Side-chain replacements in a minibinder against a DUF6262 family protein

The target was a DUF6262 family protein from Micrococcales, or possibly one domain of it. Its site was a mostly helical surface mixing aromatic, polar and charged side chains.

Target sequence: MRTDNTHHLLAAARQRSEKARQQVEEALKQLDQTTQPATVSELARTAGVSRSWLYTQPDLLEQLQQRKLPGKTSPAGSSVR

Starting design, a 94-residue minibinder: NFLNISEKEAERIIARAIREHAESFLLAKGSEELARDAAETGREVVERARRKGRVRILGAMLLPALENLPSSPKGRVIAIADAFNAFEEFLDEQ

Predicted structure:
């Protein structure tokens, strides 16, 4: 049952996760240039990752939420904070 | 593959997981809008499971996460999200 394939599969999964995180960090930089509020769906679309995967990354979601912060106010009529 | 639960039981497990995820996300600093988005995301995953005839598998993958939920809201958000994402990765490999 033990094979070198298990070690390689874990390394490949780590590399995929690191690429996905890098894609999200790049997307966050792009959104930084606009200062517009961004939804989880918009971040996922911009980064090319699934929303399900993005919800496994609470530190990235915190970064998204904090980007609304220099003057952090949403209009009262908005459905977003 | 150990599918020992009925489809009806799997649906109940899934519904509980969606509710727990949204509630835990809100407690972990999420807004009401983000908690609603998390619930909608889970519902989209279950709709995909239904179309692929994999509802029992989704329930089976969520059940251990619900049985071993961490005490902190952030830990619960991660545990449930990991199970939903693992299921979607399983579907993508089919």

All structures and binding effects described here were computed, not measured.

Initially, binder residues H21 and F25 in helix 1, A38 in helix 2 and A81 in helix 4 surrounded the target's Y55. Helix 2 also engaged target R51, while helix 4 ran along target S52, W53, T56 and P58. Each candidate was made from, and compared with, the best design so far, called the template.

In our computational screen, K29->Y + D82->A was predicted to strengthen binding, and this candidate became the template. In helix 1, K29 had grazed target Q65, whereas tyrosine lightly touched target P58, L61 and E62. Position 82 in helix 4 lost its charge but still brushed target T56. Elsewhere, binder E33 gained a salt bridge to target K68, and binder D37 lost one to target R51. A less charged face may have suited this partly nonpolar patch, but neither replacement was tested alone.

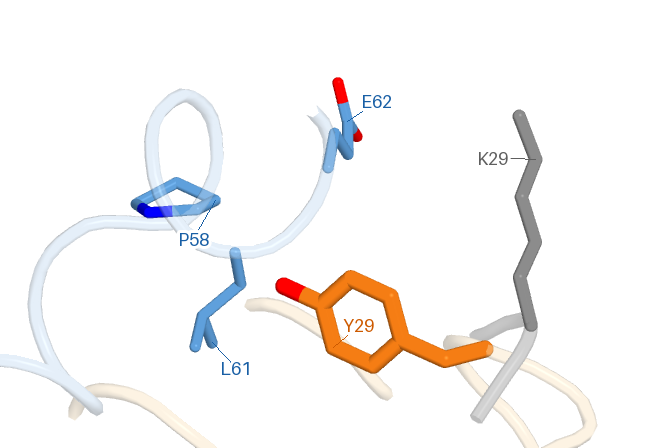
K29->Y beside target P58, L61 and E62, with the old side chain gray, the new one orange and target residues blue. Dashes in these pictures mark polar contacts in a single prediction; the discussion ignores those that don't recur across predictions.

With A81->Q + N85->Y, the binder was expected to be a far looser partner, and the template stood. In helix 4, A81 had rested against target Y55, while N85 hydrogen-bonded to target S50 and lay against S52 and W53. The candidate could not be placed reliably on the target, perhaps because larger side chains crowded this close-fitting face.

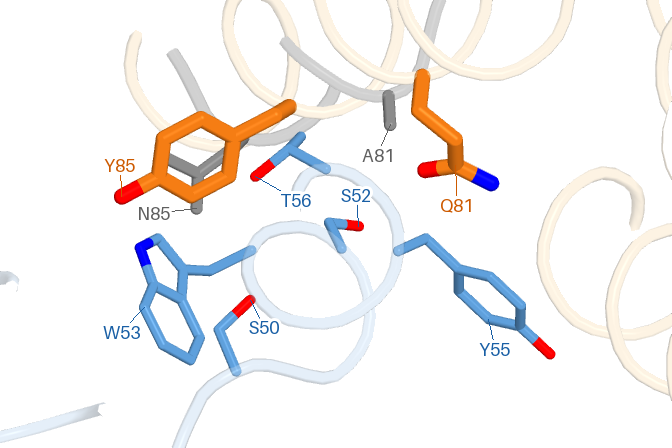
A81->Q + N85->Y with target S50, S52, W53, Y55 and T56.

The binder carrying D37->H + I78->F fell far short of the template in predicted binding. D37 in helix 2 had made a backbone hydrogen bond with target Y55, and I78 in helix 4 had fitted against target T56 and P58. No dependable complex emerged, so neither new ring could be singled out as the cause.

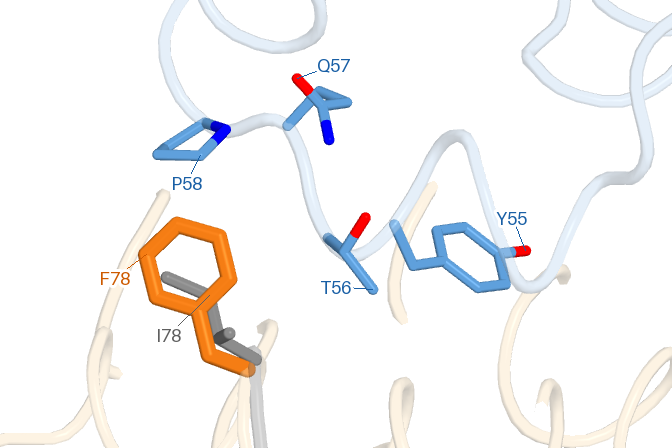
I78->F laid onto the template's pose, near target Y55, T56, Q57 and P58.

For F25->R + I78->L, computed affinity was far lower than the template's. F25 had covered target Y55 and L61, and I78 had met target T56 and P58, but the candidate's placement was uncertain. A charge on a nonpolar patch could have been costly, as could leucine's different branching.

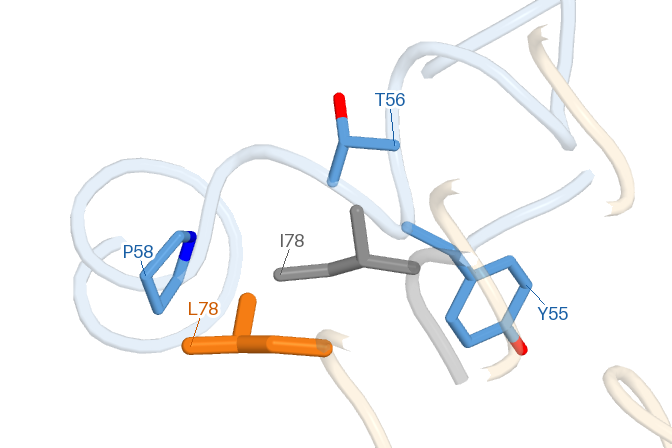
I78->L beside target Y55, T56 and P58.

The E33->R + A81->I candidate lost much of its predicted affinity and had no reliable bound arrangement. E33 in helix 2 had paired with target K68, which arginine would tend to repel. Isoleucine also added bulk where A81 had sat against target Y55, so either replacement might have been responsible.

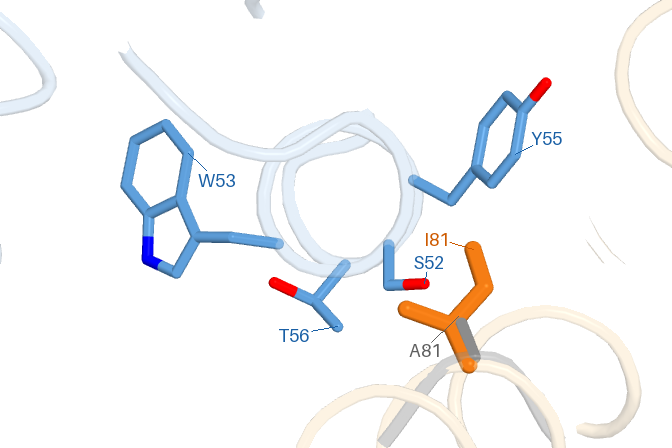
A81->I laid onto the template's pose, with target S52, W53, Y55 and T56.

Modelled binding after F25->T was far stronger, and the replacement was carried into the template. Phenylalanine had pressed against target Y55 and L61, whereas threonine only grazed Y55. Meanwhile, binder Y29 settled onto target P58, binder L34 gained a backbone hydrogen bond with target Y55, and binder D37 regained its salt bridge to target R51, although some other contacts with Y55 were lost. The smaller residue may have let its neighbours seat better, a reason to look beyond the replaced side chain.

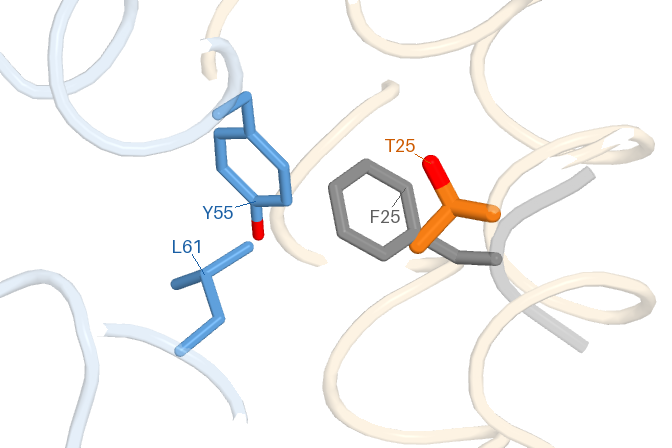
F25->T next to target Y55 and L61.

In the screen, A81->K was predicted to weaken binding greatly, and it was not kept. Alanine's methyl group had fitted against target Y55, but lysine left no trustworthy complex. This replacement came alone, making it the clearest suggestion that position 81 could not house a long, charged side chain.

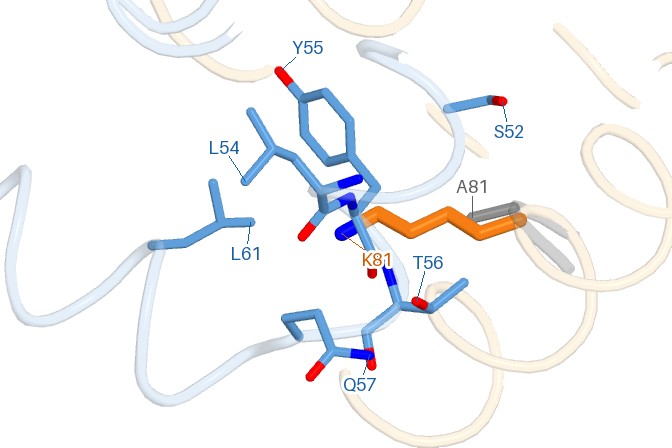
A81->K laid onto the template's pose, among target residues including S52, Y55 and T56.

Given I78->V + A82->G, the binder was expected to be about as tight a partner as before, so the template stayed. Valine preserved isoleucine's contacts with target T56 and P58, and glycine, like alanine, just brushed T56. Valine branches at the same carbon as isoleucine, which may have maintained the fit.

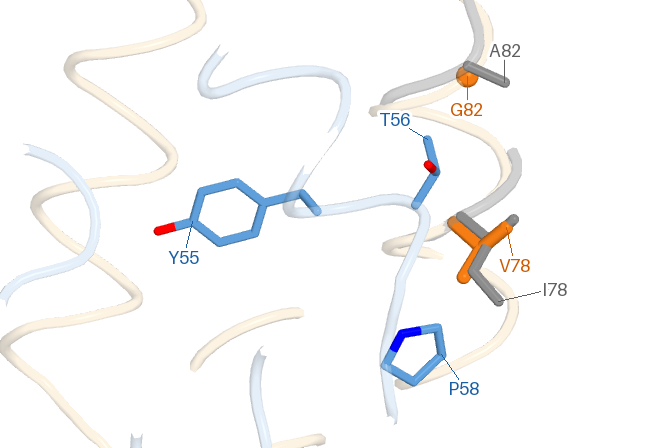
I78->V + A82->G with target Y55, T56 and P58.

The candidate carrying H21->W roughly matched the template in predicted binding and was not adopted. Histidine in helix 1 had leaned on target Y55, and tryptophan kept that contact while also reaching target S52. There was apparently room for a larger ring, but little reward for the added contact.

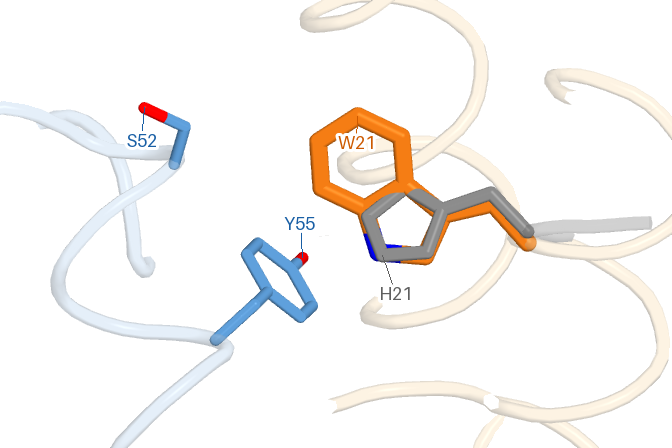
H21->W beside target S52 and Y55.

The computed affinity of D37->W seemed about the same as the template's. Aspartate had formed a salt bridge with target R51, hydrogen-bonded to R51 and Y55, and touched V40. Tryptophan instead lay against target T39 and V40, while binder E40 and T41 lost their polar links to R51. New nonpolar contact may have offset those losses. The template kept D37.

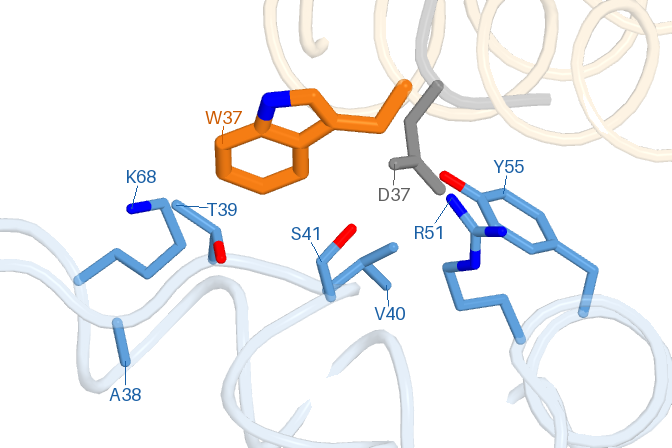
D37->W among target residues including T39, V40, R51 and Y55.

The L34->M + A81->G candidate roughly kept its predicted affinity, leaving the template in place. In helix 2, methionine retained leucine's contacts with target Y55 and Q65 and added V40 and L61. Glycine gave up alanine's contact with target Y55 and only skimmed S52 and T56. Both replacements may have been neutral, or a gain may have cancelled a loss.

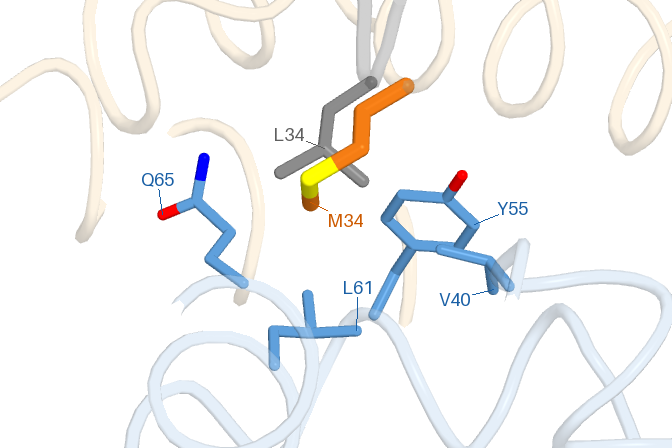
L34->M with target V40, Y55, L61 and Q65.

Predicted binding after A38->E + V77->A was far weaker. Glutamate kept A38's packing and backbone hydrogen bond with target Y55, but shortening V77 in helix 4 left it scarcely touching that tyrosine. Binder D37 and E40 also lost their salt bridges to target R51. Burying a charge beside the ring, removing its nonpolar cover, or both could explain the drop.

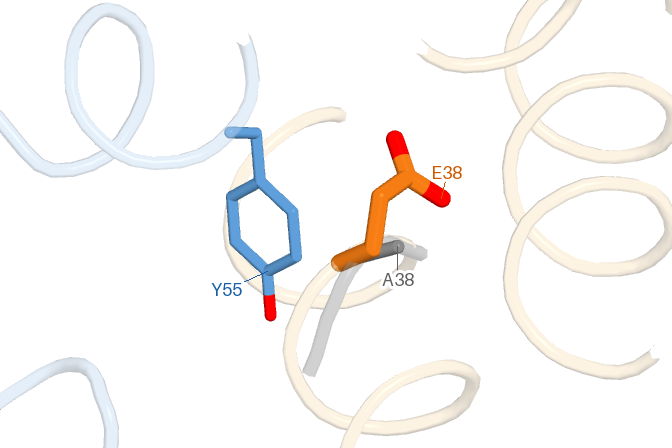
A38->E beside target Y55, with the old binder laid onto the new pose.

Our calculations predicted that A81->M + E88->M would weaken binding sharply. A81 had touched target Y55, and E88, farther along helix 4, had hydrogen-bonded to target S52. No convincing complex remained. Crowding at position 81 would fit the lysine result, though losing glutamate's polar group may also have mattered.

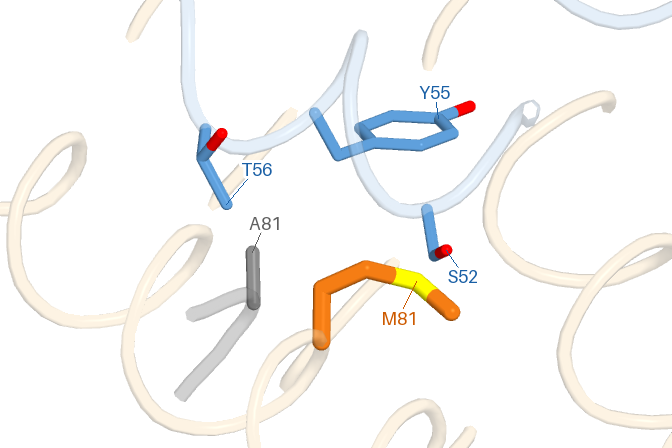
A81->M near target S52, Y55 and T56.

With R36->I + F84->M built in, the binder was modelled as an essentially unchanged partner, and neither replacement was retained. Position 36 in helix 2 made no lasting target contact in either form, and position 84 in helix 4 only grazed target S52 in both. They probably lay too far toward the margins to matter much.

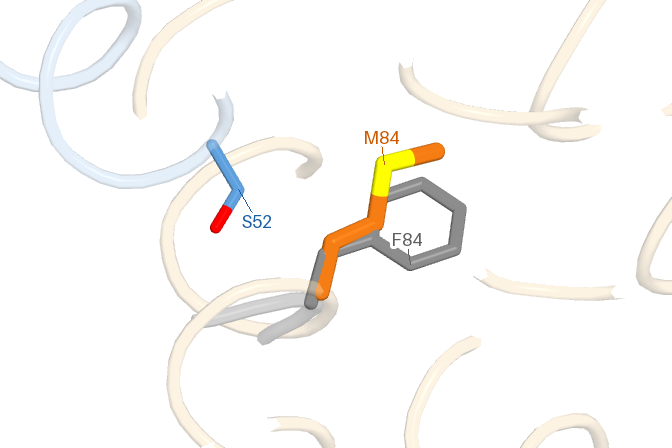
F84->M beside target S52.

The binder carrying T25->L + D37->Y underperformed the template by a wide margin in predicted binding. T25 had lightly touched target Y55, and D37 had engaged target V40, R51 and Y55, but the candidate could not be positioned with confidence. Renewed bulk at position 25 was a plausible cause, given that position 37 had accepted tryptophan. However, the still larger F25 had allowed a defined complex, so size alone did not explain the result.

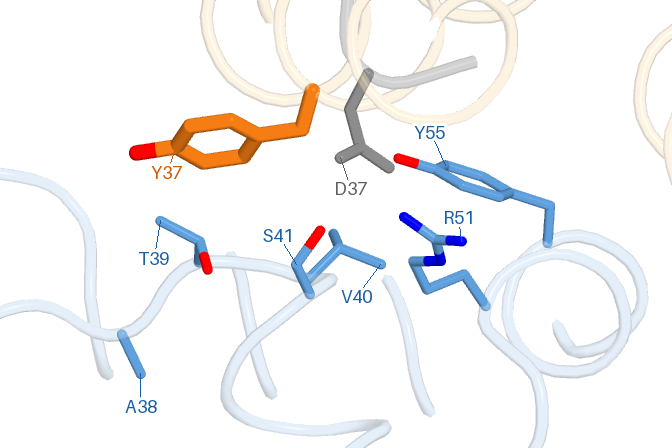
D37->Y among target residues including T39, V40, R51 and Y55.

For V77->I + A81->L, modelled affinity was far below the template's. Both original helix 4 residues had rested on target Y55, and their enlargement left no dependable binding geometry. Because both replacements were nonpolar, crowding was a likelier explanation than mismatched chemistry.

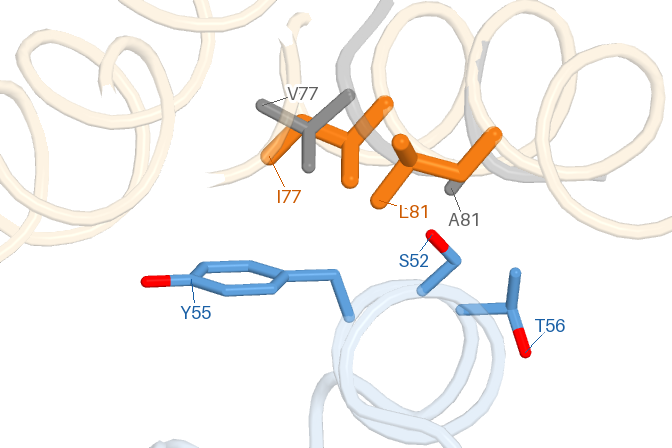
V77->I + A81->L with target S52, Y55 and T56.

The E23->R candidate held about the same predicted affinity and was not carried forward. Neither glutamate nor arginine at this helix 1 position made a persistent target contact, which probably explained why reversing the charge had so little effect.

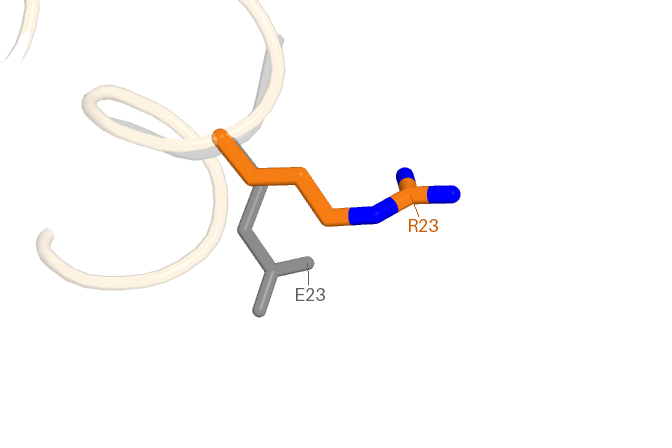
E23->R, with no target residue close enough to be drawn.

Computed binding after D37->S + E40->M was about the same, and the template stood. Both helix 2 acids had formed salt bridges with target R51. Serine kept only the hydrogen bond to target Y55, while methionine brushed target S41 and R51. The lost bridges may have been worth little because exposed charges also interact well with water, or because binder E44 remained to partner R51.

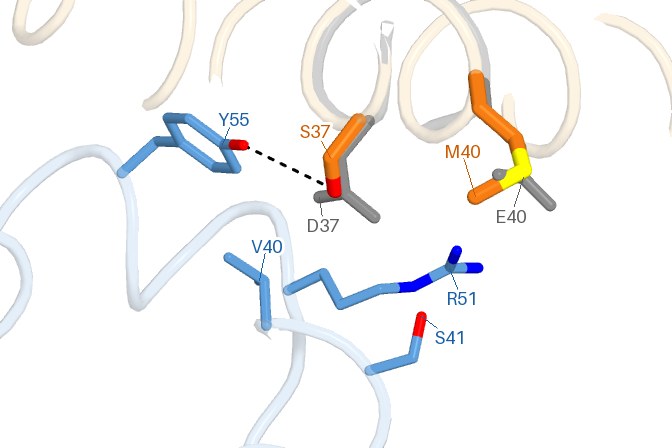
D37->S + E40->M with target V40, S41, R51 and Y55.

In the screen, N85->H was predicted to leave binding essentially unchanged, so it was not adopted. Histidine kept asparagine's packing against target S52 and W53 but lost its hydrogen bonds to S50 and S52. Binder E88 gained a hydrogen bond to target S50, possibly compensating.

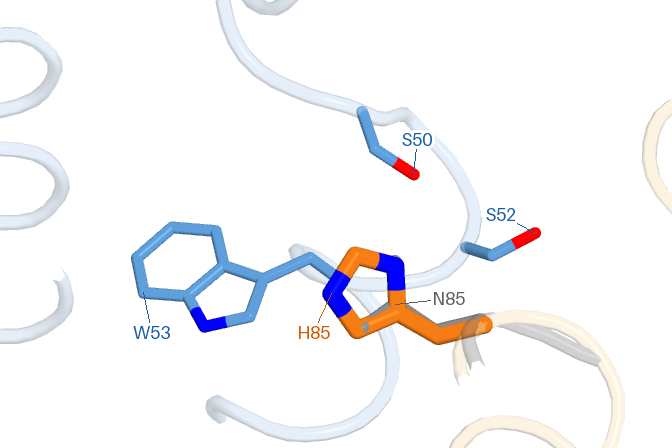
N85->H beside target S50, S52 and W53.

The best design overall carried F25->T + K29->Y + D82->A. Its predicted binding was far stronger than the starting design's, and its interface was modelled with confidence.

Final sequence: NFLNISEKEAERIIARAIREHAESTLLAYGSEELARDAAETGREVVERARRKGRVRILGAMLLPALENLPSSPKGRVIAIAAAFNAFEEFLDEQ

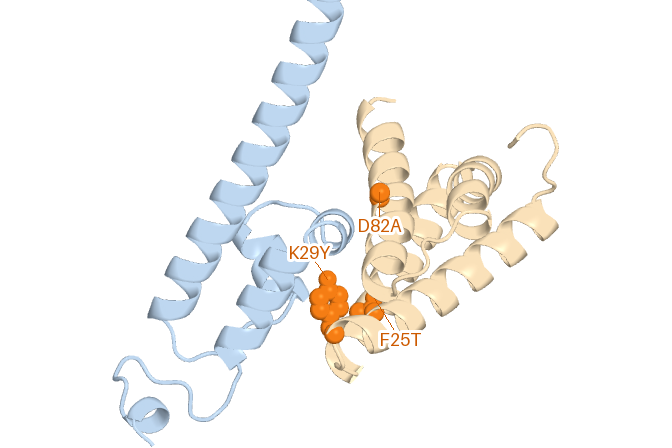
The whole final complex, with the target pale blue, the binder pale orange and the side chains that differ from the start as orange spheres.

The predictions favored a close but uncrowded fit around target Y55, supplied by binder H21, L34, A38, V77 and A81. Position 81 did best small: glycine was tolerated alongside L34->M, but every candidate with a residue larger than alanine fared far worse, although only lysine was tested alone. Threonine was strongly preferred to phenylalanine at position 25. Near target P58, the favored binder had tyrosine at 29, introduced together with alanine at 82, and a branched nonpolar isoleucine or valine at 78.

Around that core, the favored design set acidic D37, E40 and E44 against target R51, E33 against target K68 and basic K74 against target E62, with polar N85 and E88 near target S52. Parts of this rim were forgiving, since binder positions 37, 40 and 85 could give up polar contacts in some candidates at little predicted cost. The predictions argued chiefly against bulk at binder positions 25 and 81 and, on the less certain evidence of paired replacements, against a charge at 38 or a change of size at 77.